The target is the regulatory protein RecX from Flavobacteriales.

Target sequence: MKNKLSYNELKFKMQYFCSYQERCHYEVLNKINSYNATYDEKESLITELINEDYLNETRFAKSFSRGKFKFKNWGRNRIKLELKRRRLSDINIKLGLSELDEKDYEEKFCNLFQRINNKYKNLNIMIRKKKIFDYLVYRGWEKDKIFKKINELQ

Starting binder sequence: MSPGEAFAKELEELIKQDPSGKYIKERIREELKKGGPIPELVAVLRFLIRLYRHLIKQLKESGEDSARIKKLKESVEELEELLEEFEEAE

This is the structural model for those sequences.
Amino acid sequence: MKNKLSYNELKFKMQYFCSYQERCHYEVLNKINSYNATYDEKESLITELINEDYLNETRFAKSFSRGKFKFKNWGRNRIKLELKRRRLSDINIKLGLSELDEKDYEEKFCNLFQRINNKYKNLNIMIRKKKIFDYLVYRGWEKDKIFKKINELQ
Amino acid sequence: MSPGEAFAKELEELIKQDPSGKYIKERIREELKKGGPIPELVAVLRFLIRLYRHLIKQLKESGEDSARIKKLKESVEELEELLEEFEEAE
């Protein structure tokens, strides 16, 4: 016999899934699909999770933005890209990014730049500049910001 | 089923049997003594807070006795204080 869960068992599992960590709609839909739920069960369950405040796109966007900035040192471009991949609306992405304090953003950029510059201090200056640029662009830092700091290197 | 998931299920069943949540605080304190993973306990507390808030909403809509609703609100406040304590400690 298949391991199909009853609707109530699936609901409990999704409630706990959302309680363990903030989740977006895309993530929860994928998790529900892994349990072979019917289309109607999936639609009903998502609605209940939202109504019961287990699931909130704005809260997810804010938590995601703060977390990736704090722990992964991502800039706004990478955070925005990953939120778009998770199918968040433009409004929720804007709200999520607004959680990043501008002063903290500048400070993290400068500290990260200095750390990576020092890591590559033994490289030829042109190679070092390229490695710094690639590292920071990949993590979503603004190209004009990176160029300004790179142009200060002697 | 993870230990936190199993614990959350246990607490949900206790609430179904007695919505007042009479033994919930004692069960949480017993689990705290075991020194389990903080993320699992945080997940359980979030689950319970949302469960209680939804129960309160349903009782208000049904015209339930205000004394019962007040006691449940007090339980939510206690759980929220405990959650803040753990989230602040991280």

All structures and changes in binding described here come from computational prediction, not measurement.

The first mutant is P39V, in the binder's third helix, where proline only grazes the target's Tyr20. It is a better predicted binder and becomes the baseline. Valine rests against the Tyr20 ring, and this added nonpolar contact probably outweighs the loss of a hydrogen bond between binder Glu40 and target Tyr16.

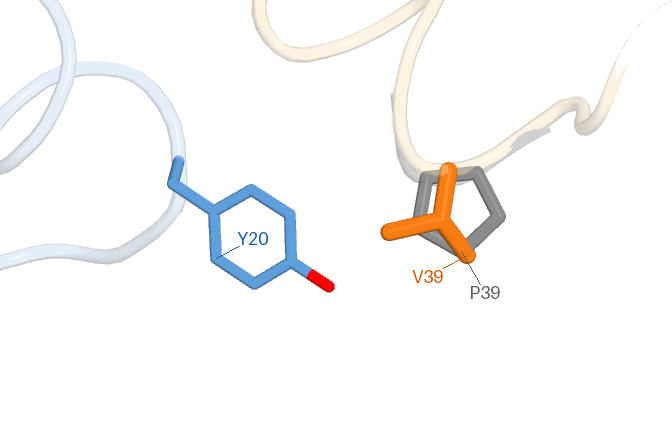
P39V beside target Tyr20, with the old side chain in gray, the new one in orange and the target in blue. These views use one predicted model apiece and draw its polar contacts as dashes; the description keeps to bonds found in a majority of the models.

E12R/R46E reverses two binder charges. Glu12, in the first helix, brushes the target's Phe12 and Gln15, while Arg46, in the third, lies against Ser19 and hydrogen-bonds to the backbone of Ser19 and Tyr20. The calculation strongly disfavors the pair, and no reliable complex emerges. Glutamate cannot donate hydrogen bonds as arginine does, which makes R46E the likelier cause, although neither change is tested alone.

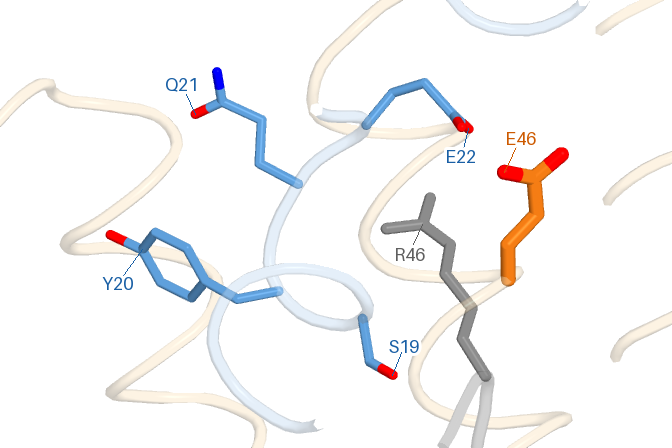
R46E with target Ser19, Tyr20, Gln21 and Glu22.

V39R/F47Y alters the valine on target Tyr20 and a third-helix phenylalanine nestled among target Phe12, Gln15 and Tyr54. This mutant outperforms the baseline in silico, and both changes are carried forward. Arg39 keeps the Tyr20 contact and adds a hydrogen bond to target Gln21. Tyr47 keeps the old ring's neighbors and gains backbone hydrogen bonds with target Ser19 and Tyr54.

Elsewhere on the binder, Glu40 recovers its bond to Tyr16, Glu5 settles against Lys13 and Leu51 forms a backbone bond with Tyr54, while Arg46 loses its bond to Tyr20. Adding polar links while preserving packing plausibly explains the gain, but the credit cannot be divided between the changes.

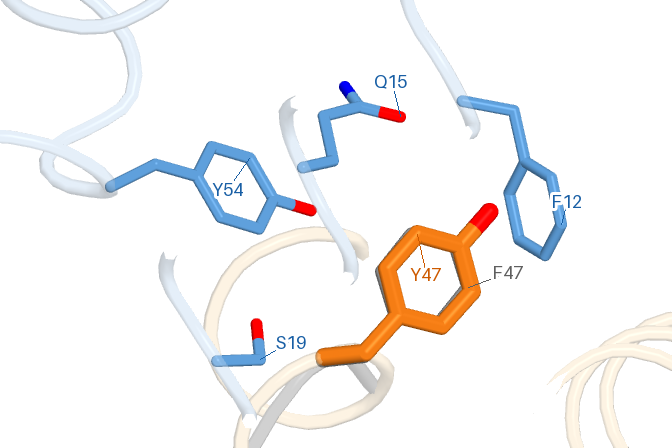
F47Y among target Phe12, Gln15, Ser19 and Tyr54.

Y52S/K71Q replaces residues in the binder's third and fourth helices that have no lasting contact with the target. The score is essentially unchanged, and the baseline stays. Neither new side chain engages the target, which probably explains the tolerance, even though binder Tyr47 loses its backbone bonds.

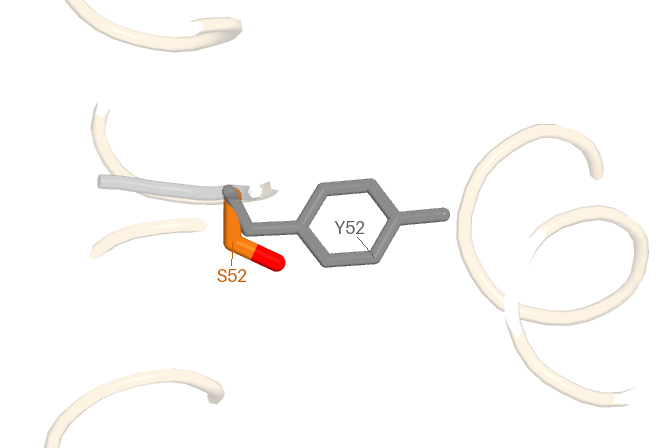
Y52S, with no target residue near enough to be drawn.

R50P/S62A changes two positions in the third helix. In the baseline, Arg50 forms a salt bridge with target Glu22 and leans on Tyr54, despite the like charge of target Arg59 nearby; Ser62 makes no persistent contact. The mutant is far inferior by the score and cannot be placed on the target with confidence. Suspicion falls on the proline, since it replaces the residue at the interface.

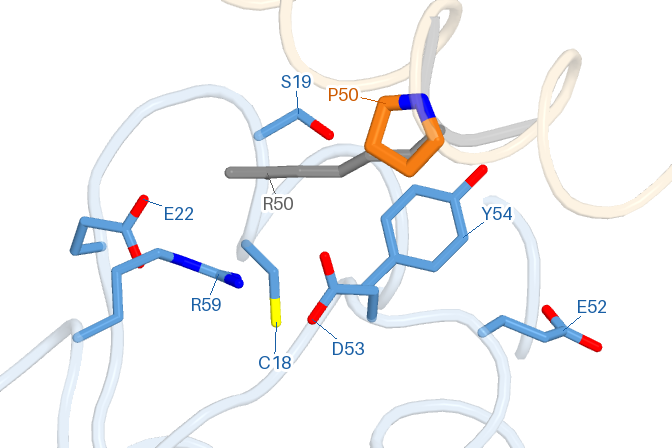
R50P overlaid on the baseline pose, near target Glu22, Asp53, Tyr54 and Arg59.

R50P alone replaces the same arginine, with its links to target Glu22 and Tyr54, and leaves binder Ser62 intact. It too is a much poorer predicted binder, again without a dependable pose, so S62A is not needed to explain the previous result. Proline removes the salt bridge and also lacks the backbone NH that a helix relies on; either effect could be responsible.

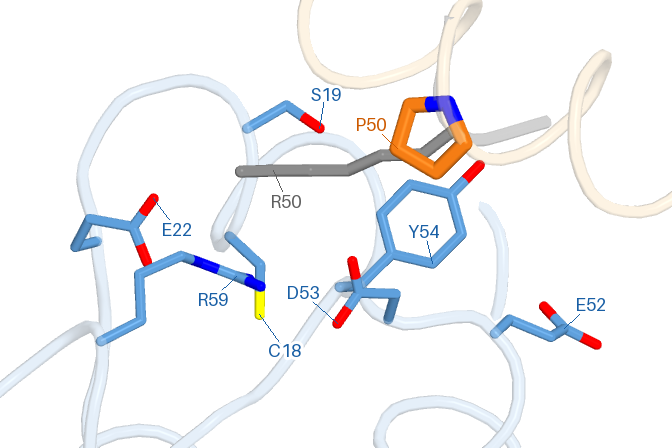
R50P alone, overlaid on the baseline pose near target Glu22, Tyr54 and Arg59.

K57R exchanges a third-helix lysine that has no regular partner on the target. The calculation treats it as neutral, and it is not kept. Arginine just reaches target Asn51 and Glu52, apparently too loosely to matter.

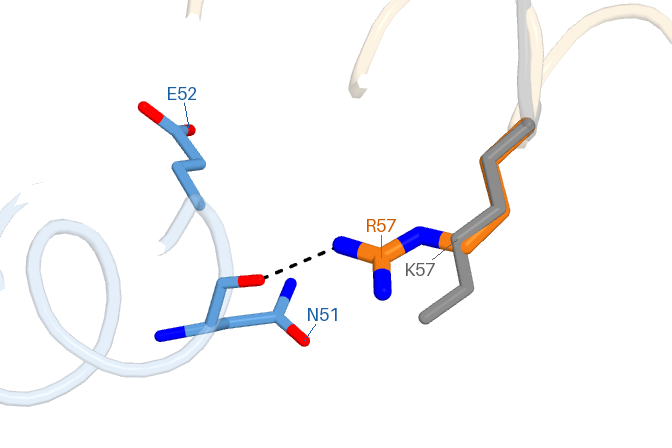
K57R near target Asn51 and Glu52.

E40L replaces the third-helix glutamate that hydrogen-bonds to target Tyr16 and lies against Tyr20. The change is expected to hurt considerably. Leucine only skims Tyr16, and binder Glu5 loses its packing against Lys13. The site seems to suit a polar group that can meet the tyrosine hydroxyl, although the bond may not be the whole explanation, since P39V improved without it.

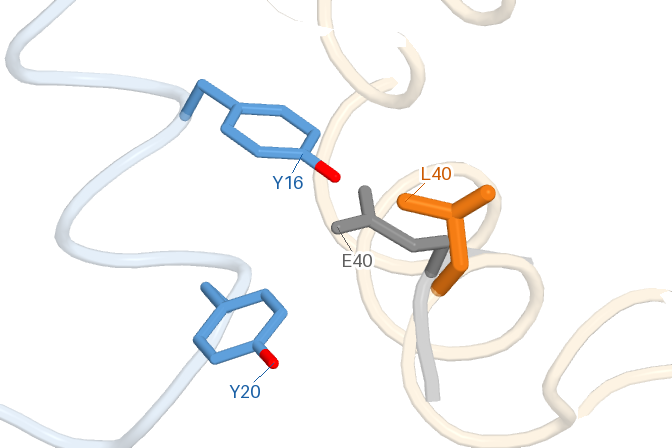
E40L beside target Tyr16 and Tyr20.

K9D alters a first-helix lysine that rests on target Phe12. The mutant underperforms badly in silico. Aspartate still touches the ring, but the binder loses Glu5's packing on Lys13, Glu40's bond to Tyr16 and Tyr47's bond to Ser19. A short, negatively charged side chain is probably a poor cover for an aromatic surface, and it may also repel the binder's neighboring glutamates.

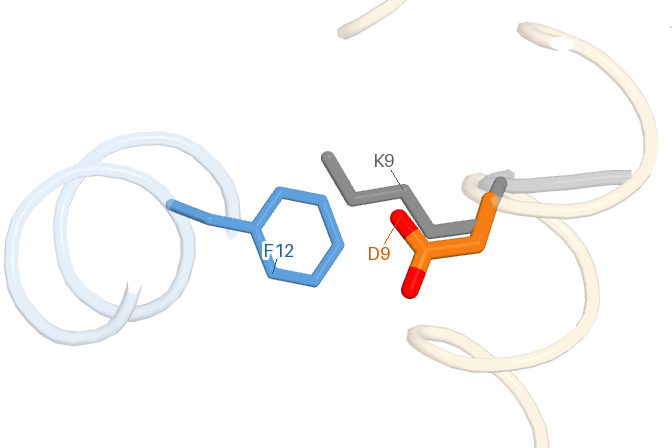
K9D next to target Phe12.

R50P/H54Y combines the change at binder Arg50, partner of target Glu22 and Tyr54, with one a helical turn later, where His54 contacts target Glu52. The pair is heavily disfavored by the calculation and yields no trustworthy binding mode. Because the proline does this alone, the result shows only that the tyrosine does not rescue it.

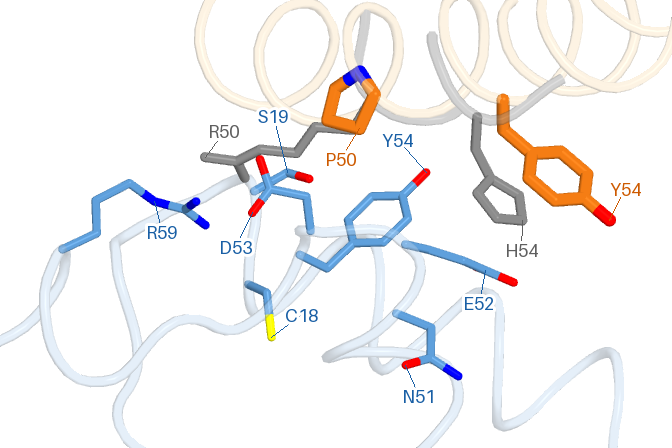
R50P/H54Y overlaid on the baseline pose, near target Asn51, Glu52, Asp53, Tyr54 and Arg59.

K9L gives the binder a purely nonpolar residue in place of the lysine on target Phe12. It performs on a par with the baseline in silico, and the lysine stays. Leucine covers the same ring, suggesting that lysine contributes through its hydrocarbon stem and that its positive charge is dispensable.

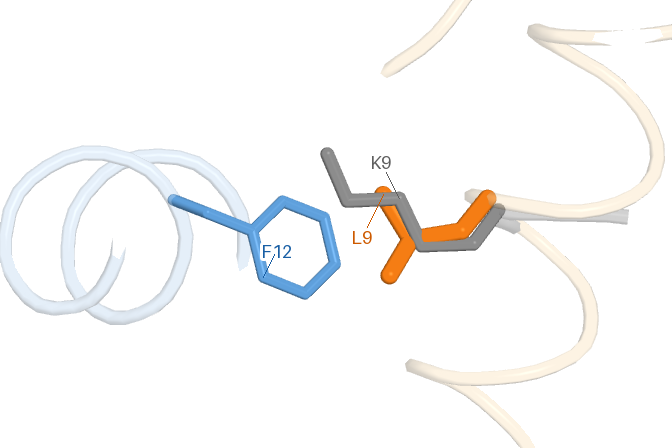
K9L next to target Phe12.

K9A trims that same lysine on target Phe12 to a methyl group. The result is a poorer predicted binder, though the drop is smaller than with aspartate. Alanine no longer keeps contact with the target. Together, the changes at this position point to a need for enough nonpolar length to reach the ring.

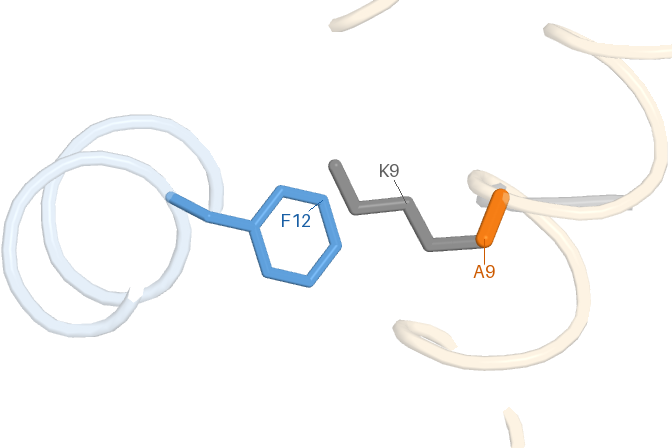
K9A and target Phe12.

Y47F/L51A removes the hydroxyl from binder Tyr47, which sits among target Phe12, Gln15 and Tyr54, and shortens binder Leu51, whose backbone bonds with Tyr54. By the score, this mutant is markedly inferior. Phe47 retains the packing but not the backbone bonds to Ser19 and Tyr54, and Ala51 hardly meets Tyr54. Binder Arg46 regains its bond to Tyr20, but the Glu5 packing on Lys13 and the Glu40 bond to Tyr16 disappear. Much of the network gained with V39R/F47Y is thus undone, which may explain the loss, though either change could be the cause.

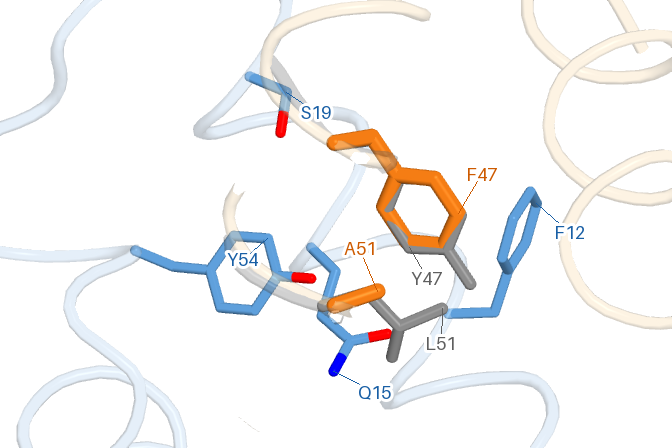
Y47F/L51A with target Phe12, Gln15, Ser19 and Tyr54.

L51Y enlarges the binder leucine that shares a backbone bond with target Tyr54. It is expected neither to help nor to hurt, and is set aside. That bond survives, while binder Tyr47 loses its bond to Ser19. The position evidently has room for a ring but seems to gain nothing from one.

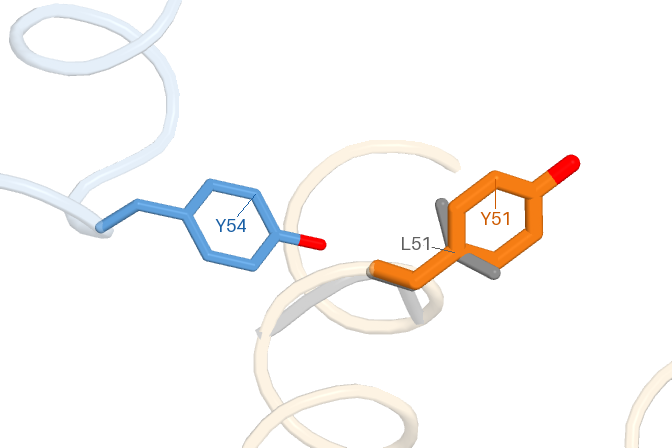
L51Y beside target Tyr54.

A43L adds bulk in the third helix, where alanine fits against target Tyr16 and Tyr20. The calculation disfavors it sharply and finds no convincing pose. The methyl group probably fills the available space, so that leucine would hold the helix away from the two rings.

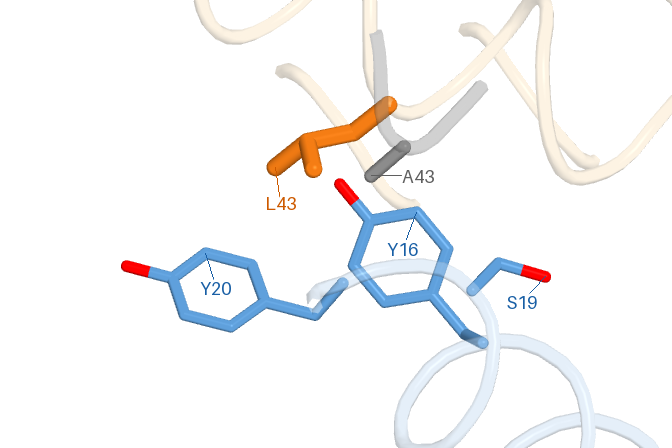
A43L with target Tyr16, Ser19 and Tyr20.

A8L/L51R enlarges a first-helix alanine touching target Phe12 and puts a charge in place of the leucine beside target Tyr54. Predicted binding stays about level, and the baseline is retained. Leu8 still contacts Phe12, whereas Arg51 only glances off Tyr54. Binder Arg46 gains a bond to the Tyr20 backbone as Tyr47 loses one to Ser19. Both positions appear permissive, although opposing effects could be cancelling.

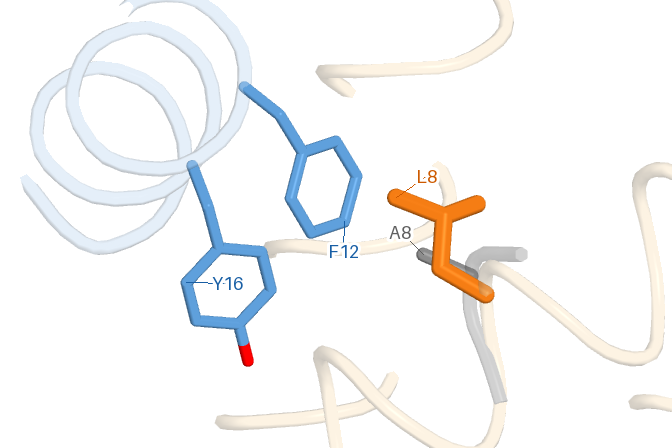
A8L near target Phe12 and Tyr16.

R50F/L51A changes two adjacent binder residues that both meet target Tyr54, the arginine also pairing with Glu22. The mutant falls far short of the baseline in silico, with no credible complex. Phenylalanine is much more compatible with a helix than proline, so this result hints that the arginine side chain itself matters. However, L51A also appears in another strongly disfavored mutant and may share the blame.

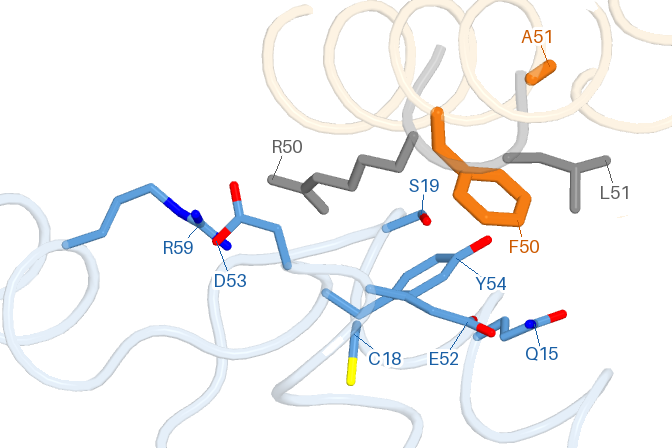
R50F/L51A overlaid on the baseline pose, near target Ser19, Asp53, Tyr54 and Arg59.

The best design overall is the V39R/F47Y mutant, which differs from the start by P39R/F47Y. It is a far better predicted binder than the starting design, and its interface is modelled with confidence.

Final binder sequence: MSPGEAFAKELEELIKQDPSGKYIKERIREELKKGGPIRELVAVLRYLIRLYRHLIKQLKESGEDSARIKKLKESVEELEELLEEFEEAE

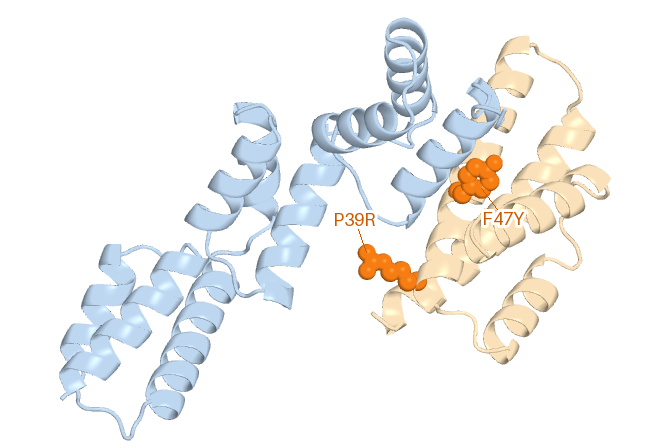
The whole final complex, with the target in pale blue, the binder in pale orange and the side chains that differ from the start as orange spheres.

The predictions favor a binder that covers the target's aromatic residues Phe12, Tyr16, Tyr20 and Tyr54 and makes polar links around them. The binder's third helix carries most of this interface. The preferred arrangement has Arg39 spanning Tyr20 and Gln21, Glu40 meeting Tyr16, a small residue at position 43, Arg46 at the Ser19 backbone, Tyr47 among Phe12, Gln15 and Tyr54, and Arg50 paired with Glu22. The evidence for Arg39, Arg46 and Tyr47 comes from paired changes and is less direct. In the first helix, Glu5 pairs with target Lys13, and position 9 needs a hydrocarbon stretch long enough to reach Phe12, as lysine or leucine provides.

The calculation disfavors leucine at binder positions 40 and 43, alanine or especially aspartate at 9, and proline at 50. Glutamate at 46, phenylalanine at 50 and alanine at 51 also warrant caution, though each appears only in combination. The changes tried at 8, 52, 57 and 71, like large side chains at 51, are tolerated but bring no predicted gain.